Side-chain variants of a minibinder against cell division protein ZapA

Target sequence (ZapA): MSEQIPIDLKVLGHSFRLATTSDQQADLERAADLLNEKYNDFRRKAPRMEPSKLTIMVALELMQEVLAMNKSIQEYEHCERLLSTILEDVKEFS

Starting sequence of the 63-residue minibinder: SPVLFSRETIENIIEGGLRAYREWARRGASEEESFVMFLLQLAANAAPAVAEARRELEAAEAQ

Predicted structure:
Amino acid sequence: MSEQIPIDLKVLGHSFRLATTSDQQADLERAADLLNEKYNDFRRKAPRMEPSKLTIMVALELMQEVLAMNKSIQEYEHCERLLSTILEDVKEFS
Amino acid sequence: SPVLFSRETIENIIEGGLRAYREWARRGASEEESFVMFLLQLAANAAPAVAEARRELEAAEAQ
């Protein structure tokens, strides 16, 4: 039985309180650190860029890294369809 | 770079993130908040997959 605990995370300029298991907490904290490092890198390179656009730049870099995990270029198109759905949702709130 | 991951593994990582997006959106989070939670879950899913692949490569090299 996994017990859930409340944690607080700051991710890409947003604050969240979420319930998670202790197993998942470390993974979520590492993921938050990774995303925030990318965000801060982009902010240093483009200090006048809007925060929502910085989030999109982080998303693009992360997705490129995830797709690079897939060696087969012929199969890239399946993942691209899923990514397009995500990117369209992002564009709607920008 | 060498193939360390199947297409199914990559698709599962991405689908996990999409489920997180939809779950947060259903609970009333803004679109941007839901997208940030997608990114969080996507990053969280990818890190363990990379660690597992690395262990498999090290085990194969020890043979």
């Amino acid at each position: 039985m996994s017990e859930q605990i409340p944690i607080d995370l700051k991710v890409l300029g947003h604050s969240f309180r979420l319930a998670t298991t202790s197993d998942q907490q470390a993974d979520l904290e590492r993921a938050a650190d990774l995303l925030n490092e990318k965000y801060n890198d982009f902010r240093r390179k483009a200090p006048r860029m809007e925060p929502s656009k910085l989030t999109i730049m982080v998303a693009l870099e992360l997705m490129q890294e995830v797709l690079a995990m897939n060696k087969s270029i012929q199969e890239y198109e399946h993942c691209e369809r899923l990514l397009s759905t995500i990117l369209e949702d992002v564009k709607e709130f920008s | 770079s060498p193939v360390l991951f199947s297409r199914e593994t990559i698709e599962n990582i991405i689908e996990g993130g999409l489920r997180a997006y939809r779950e947060w959106a259903r609970r009333g989070a803004s679109e941007e908040e839901s997208f940030v939670m997608f990114l969080l879950q996507l990053a969280a899913n990818a890190a363990p997959a990379v660690a597992e692949a690395r262990r498999e490569l090290e085990a194969a090299e020890a043979q």

The site on ZapA combined strand residues, including Val11, Phe16 and Leu18, with a largely nonpolar helical surface that included Leu28, Ala31, Leu35, Ala59, Leu62, Val66 and Met69. The binder's second helix supplied most of the contacts, notably through Phe35, Val36, Leu39, Leu40, Leu42 and Ala43. Its first helix and N-terminal loop supplied the rest.

All structures and binding effects described here were computational predictions, not experimental measurements. Each variant was made from and compared with the baseline, meaning the best design up to that point.

1. Arg7→Lys, in the binder's first helix, left the modelled interaction about the same. Both side chains lay against target Glu75. Each offers a positive charge on a long, flexible arm, which probably made them interchangeable here. The starting design remained the baseline.

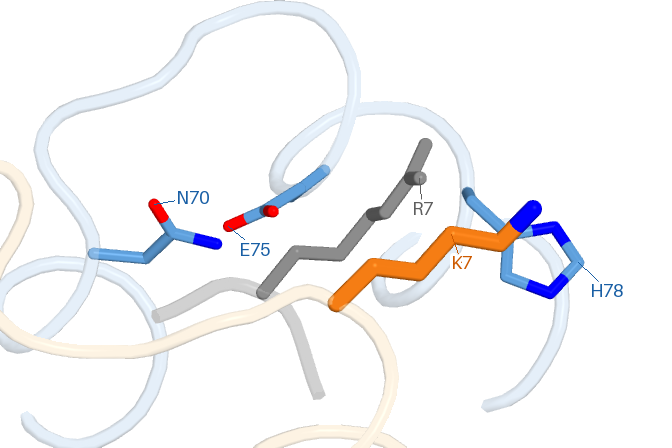
Arg7→Lys near target Asn70, Glu75 and His78, with the old side chain in gray, the new one in orange and target residues in blue. The close-ups each come from a single predicted structure, whose polar contacts are dashed; the text goes by what most predictions agree on, which may be fewer bonds.

2. Leu4→Phe in the loop and Val36→Ile in the second helix together made little difference to predicted binding. Position 4 stayed peripheral, trading a glancing contact with target Met69 for one with Ile73. Ile36 retained valine's contacts with target Val11, Leu12 and Phe16 and added His14, but binder Glu32 lost its hydrogen bond to that histidine. Neither mutation was kept.

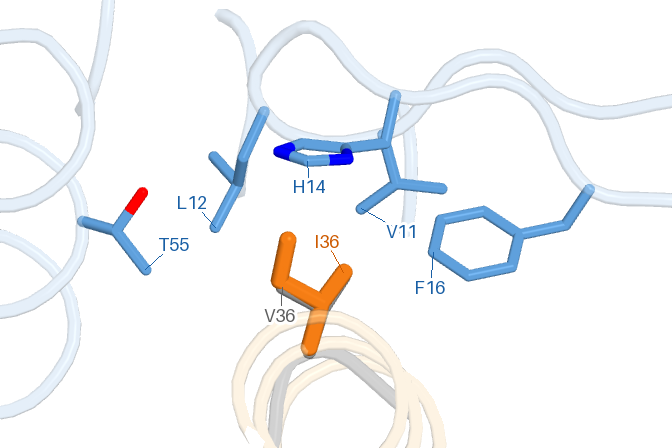
Val36→Ile among target Val11, Leu12, His14 and Phe16.

3. With Phe5→Leu in the loop, the modelled interaction became much stronger. Both residues rested against target Met69, and binder Ile14 lost its contact with target Cys79, so the contacts alone did not explain the gain. A branched aliphatic side chain may have fitted against the methionine more easily than a rigid ring. This variant became the baseline.

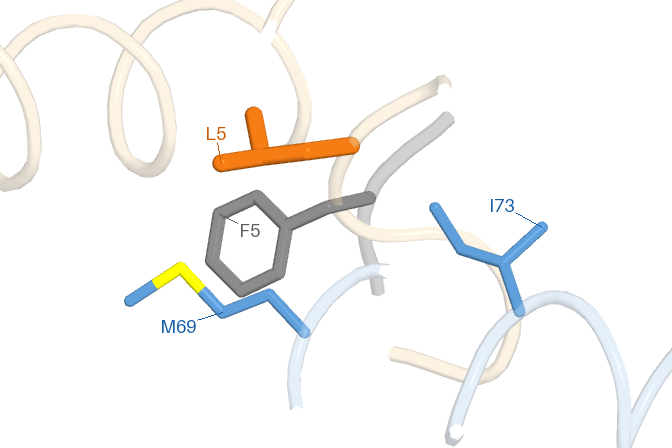
Phe5→Leu beside target Met69 and Ile73.

4. Leu4→Tyr, at the neighboring loop position, strengthened the modelled interaction. Leucine had only grazed target Met69, whereas tyrosine lay against Met69, Asn70 and Lys71 and formed a hydrogen bond to Gln74. A broad ring with a polar tip plausibly suited this partly polar edge of the site. Tyr4 was carried forward.

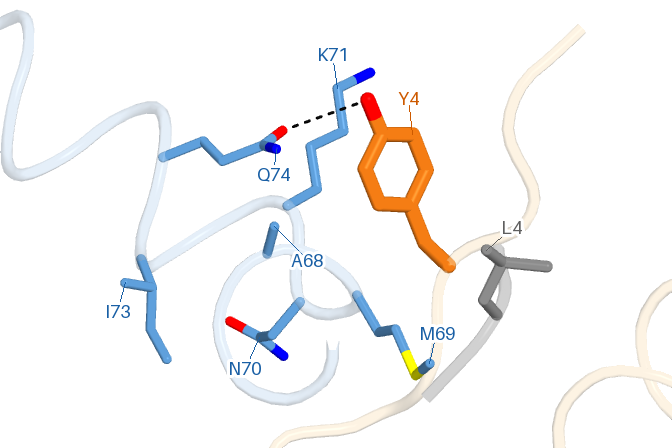
Leu4→Tyr with target Met69, Asn70, Lys71 and Gln74.

5. Ala46→Lys, in the second helix, gave a stronger modelled interaction. Alanine had scarcely reached target Val66. Lysine made contact with both Val66 and Met69 and formed a salt bridge with target Glu65. Both parts of the side chain probably helped, the hydrocarbon stem covering nonpolar surface while the amino group met an opposite charge. Lys46 joined the baseline.

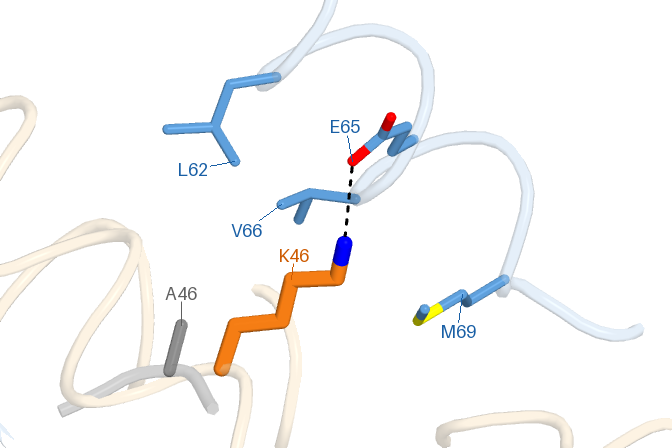
Ala46→Lys near target Glu65, Val66 and Met69.

6. Arg22→Lys in the first helix, combined with Leu39→Lys in the second, made the modelled interaction much weaker. The binder could no longer be placed reliably on the target, so there were no new contacts to interpret. In the baseline, Arg22 had no consistent partner on ZapA, while Leu39 sat against target Ala59. Burying a charge at position 39 was the likelier cause, although the mutations were not tested separately. Both were discarded.

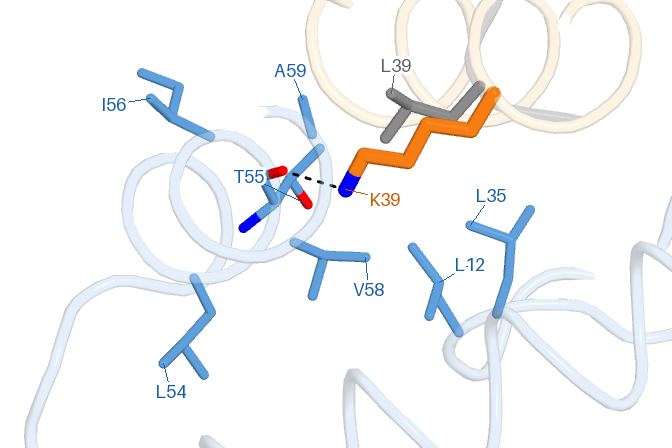
Leu39→Lys with target residues including Leu35, Thr55 and Ala59.

7. Tyr4→Phe in the loop and Arg7→Lys in the first helix left predicted binding essentially unchanged. Phenylalanine touched target Met69 and Lys71 just as tyrosine did in the baseline, suggesting that the ring mattered more than its hydroxyl. Lys7 gave up arginine's hydrogen bond to target His78 and only brushed Asn70. The baseline kept Tyr4 and Arg7.

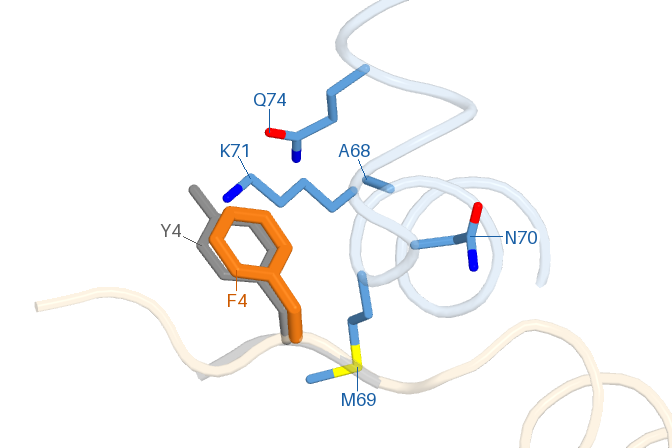
Tyr4→Phe beside target Met69, Lys71 and Gln74.

8. After Met37→Ala in the second helix, the modelled interaction was about as strong as before. Even alanine reached target Phe16, and nearby contacts rearranged, with binder Glu33 moving from target Phe16 to His14. The long methionine side chain therefore seemed dispensable, but removing it offered no advantage and the baseline stood.

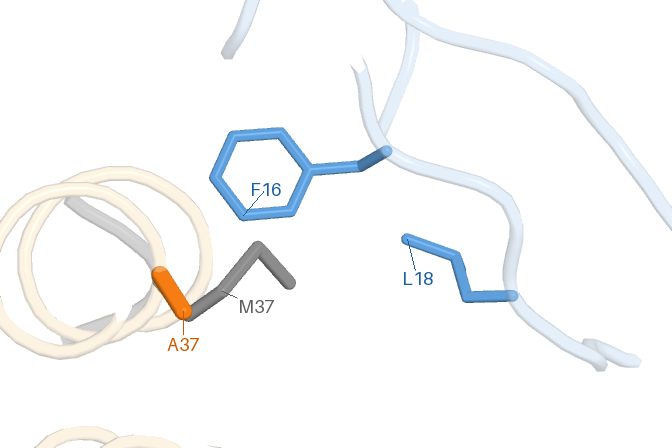
Met37→Ala next to target Phe16 and Leu18.

9. Leu5→His, in the loop, greatly weakened the modelled interaction. Histidine preserved leucine's contact with target Met69 and the hydrogen bond between their backbones, and even added a backbone hydrogen bond to target Asn70. Among changes elsewhere, binder Ile10 lost target Val66, and binder Glu32 lost its hydrogen bond to target Ser52. A polar ring was probably a poor partner for methionine, whatever the backbone gained. Leu5 was retained.

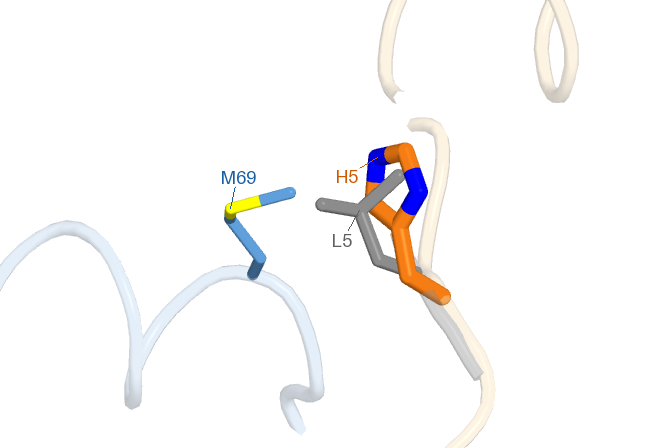
Leu5→His against target Met69.

10. Arg7→Thr, in the first helix, had no appreciable effect on predicted binding. The shorter, neutral side chain formed a hydrogen bond to target Asn70 in place of arginine's bond to His78. Together with the lysine variants, this suggested that position 7 needed neither a positive charge nor one particular partner. The mutation was not adopted.

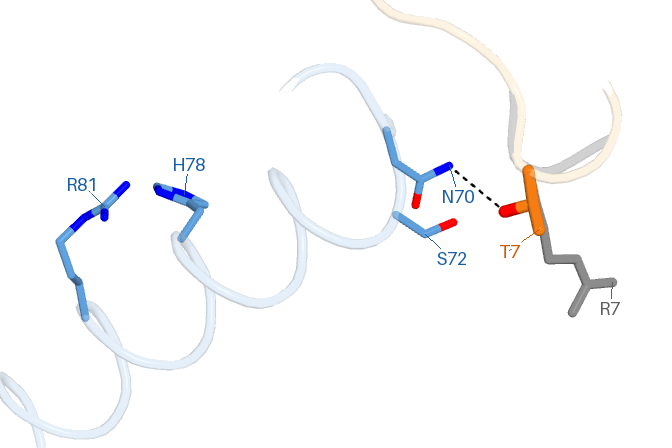
Arg7→Thr with target Asn70, Ser72, His78 and Arg81.

11. Leu5→Phe restored the starting loop residue, and the modelled interaction got weaker. Phenylalanine still touched target Met69, but the hydrogen bond between their backbones was gone. Binder Ile10 and Phe38 also lost contact with target Val66 and Met63, respectively. Leucine had now been preferred to phenylalanine in two sequence backgrounds, perhaps because it let the loop settle more closely, and it stayed in the baseline.

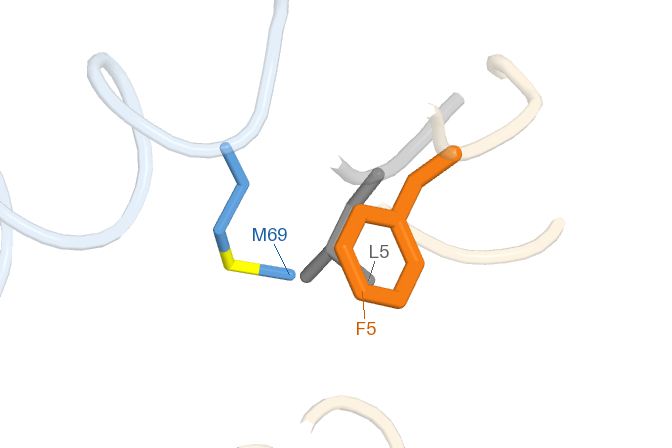
Leu5→Phe alongside target Met69.

12. Leu42→Val and Ala47→Leu, both in the second helix, made the modelled interaction stronger. Val42 held on to target Leu62 and added Met63. Ala47 had made no lasting contact, whereas Leu47 reached target Asp27, Arg30 and Ala31. Binder Leu39 and Ala43 also gained contact with target Leu62, and binder Ala44 with target Leu28. The helix appeared to seat more fully, though neither mutation could be credited alone. Both entered the baseline.

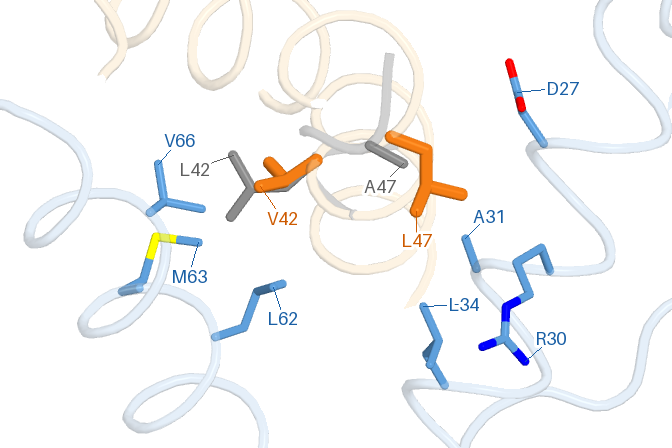
Leu42→Val and Ala47→Leu with target Asp27, Arg30, Ala31, Leu62 and Met63.

13. When Leu5→Glu in the loop was paired with Val50→Tyr in the second helix, the modelled interaction became far weaker. Glu5 lost leucine's contact with target Met69 and its backbone hydrogen bonds to Met69 and Asn70, and lay near the like charge of target Glu77. Tyr50 touched Met69 as valine had. Lost loop contacts and charge repulsion offered the simplest explanation, but a cost from tyrosine could not be excluded. The pair was rejected.

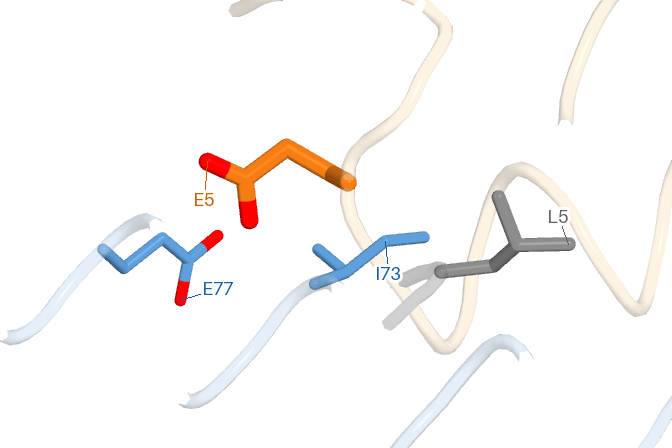
Leu5→Glu near target Ile73 and Glu77, with the old binder superimposed on the new pose.

14. Val42→Tyr and Ala43→Phe, adjacent in the second helix, weakened the modelled interaction sharply. Position 42 moved from target Leu62 and Met63 to Val66 and Met69, while Phe43 added target Leu34 and Glu65 to alanine's contacts. The binder shifted, and its Leu5 lost both backbone hydrogen bonds while its Tyr4 left target Lys71. The two rings together were probably too bulky for this close-fitting face. Neither was kept.

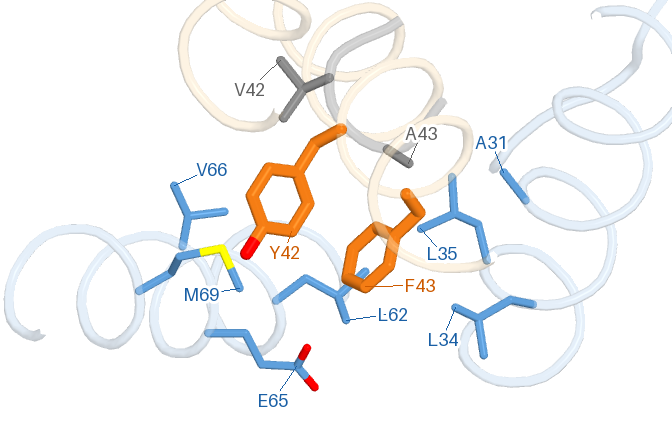
Val42→Tyr and Ala43→Phe among target Ala31, Leu34, Leu35, Leu62, Glu65, Val66 and Met69.

15. Leu40→Phe and Leu47→Asp, both in the second helix, produced a much weaker modelled interaction. Phe40 stayed in the target pocket formed by Val11, Leu28, Ala31 and Ala32, gaining Leu9 and Leu18 but losing Leu35. Asp47 kept none of leucine's contacts, possibly because it was shorter and repelled by target Asp27. Binder Ala43 and Ala44 lost contacts too. Either mutation could have contributed, and the baseline was unchanged.

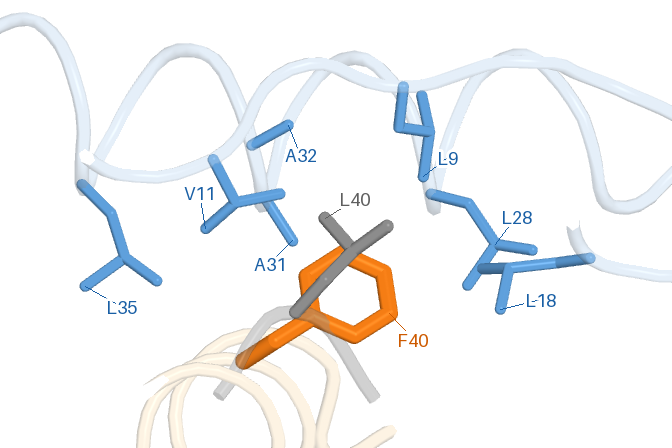
Leu40→Phe among target Leu9, Val11, Leu18, Leu28, Ala31, Ala32 and Leu35.

16. Leu40→Tyr, made alone in the second helix, weakened the modelled interaction. Like phenylalanine, tyrosine gained target Leu9 and Leu18 at the expense of Leu35, and it also formed a hydrogen bond to the backbone of target Leu28. However, binder Ala43 and Ala44 parted from target Ala31 and Leu28, and binder Glu32 lost its bond to target Ser52. A ring in this pocket may have propped the helix away from the surface. Leu40 was retained.

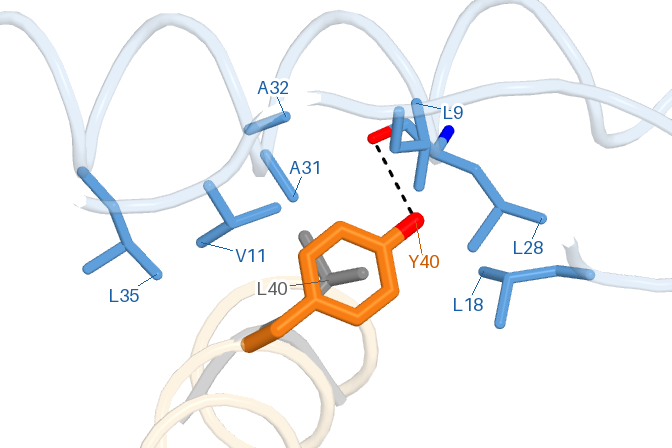
Leu40→Tyr surrounded by target Leu9, Val11, Leu18, Leu28, Ala31, Ala32 and Leu35.

17. Pro48→Arg, in the second helix, left the modelled interaction at about the same strength. Proline had made only marginal contact with target Asp27, whereas arginine formed salt bridges with Asp23 and Asp27. Exposed salt bridges often contribute little, and any benefit may have been offset as binder Leu47 lost target Asp27 and binder Val50 lost target Met69. The mutation was not carried forward.

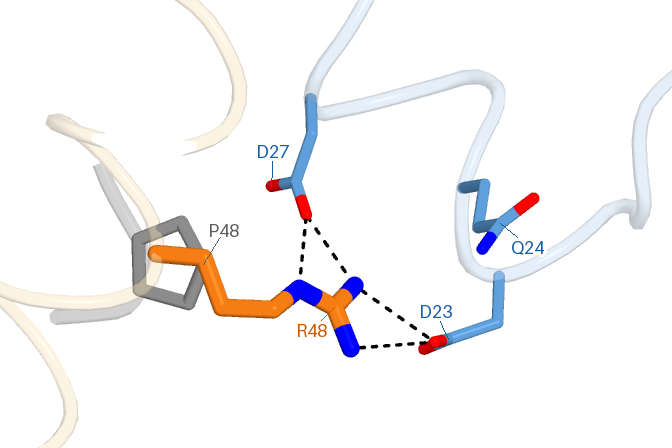
Pro48→Arg near target Asp23, Gln24 and Asp27.

The best design overall was variant 12, which carried Leu4→Tyr, Phe5→Leu, Leu42→Val, Ala46→Lys and Ala47→Leu. Its modelled interaction was much stronger than that of the starting design, and its interface was predicted with confidence.

Final sequence: SPVYLSRETIENIIEGGLRAYREWARRGASEEESFVMFLLQVAANKLPAVAEARRELEAAEAQ

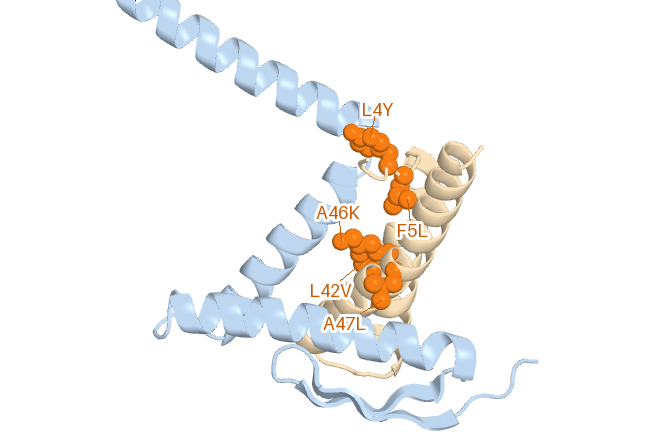
The final complex, with ZapA in pale blue, the binder in pale orange and side chains that differ from the start as orange spheres.

Against ZapA, the predictions favored a closely fitted nonpolar helical face built from binder Phe35, Val36, Phe38, Leu39, Leu40, Val42, Ala43 and Ala44. Leucine suited the pocket at position 40 better than tyrosine, and Val42 with Leu47 was favored as a pair. At the margins, binder Trp24 covered target Phe16 and Leu18, binder Glu32 formed a hydrogen bond to target Ser52, and a long, positive side chain at position 46 complemented target Glu65. In the binder's loop, the preferred residues were an aromatic ring at position 4 and leucine at position 5, against target Met69. Binder positions 7, 37 and 48 tolerated the substitutions tried without benefiting from them.

The predictions disfavored aromatic or polar replacements for binder Leu5. On the less certain evidence of paired mutations, they also argued against lysine at position 39, aspartate at 47, and bulky rings at 42 and 43 together. Added hydrogen bonds and salt bridges did not reliably strengthen predicted binding, and appeared useful only when the surrounding nonpolar fit was preserved.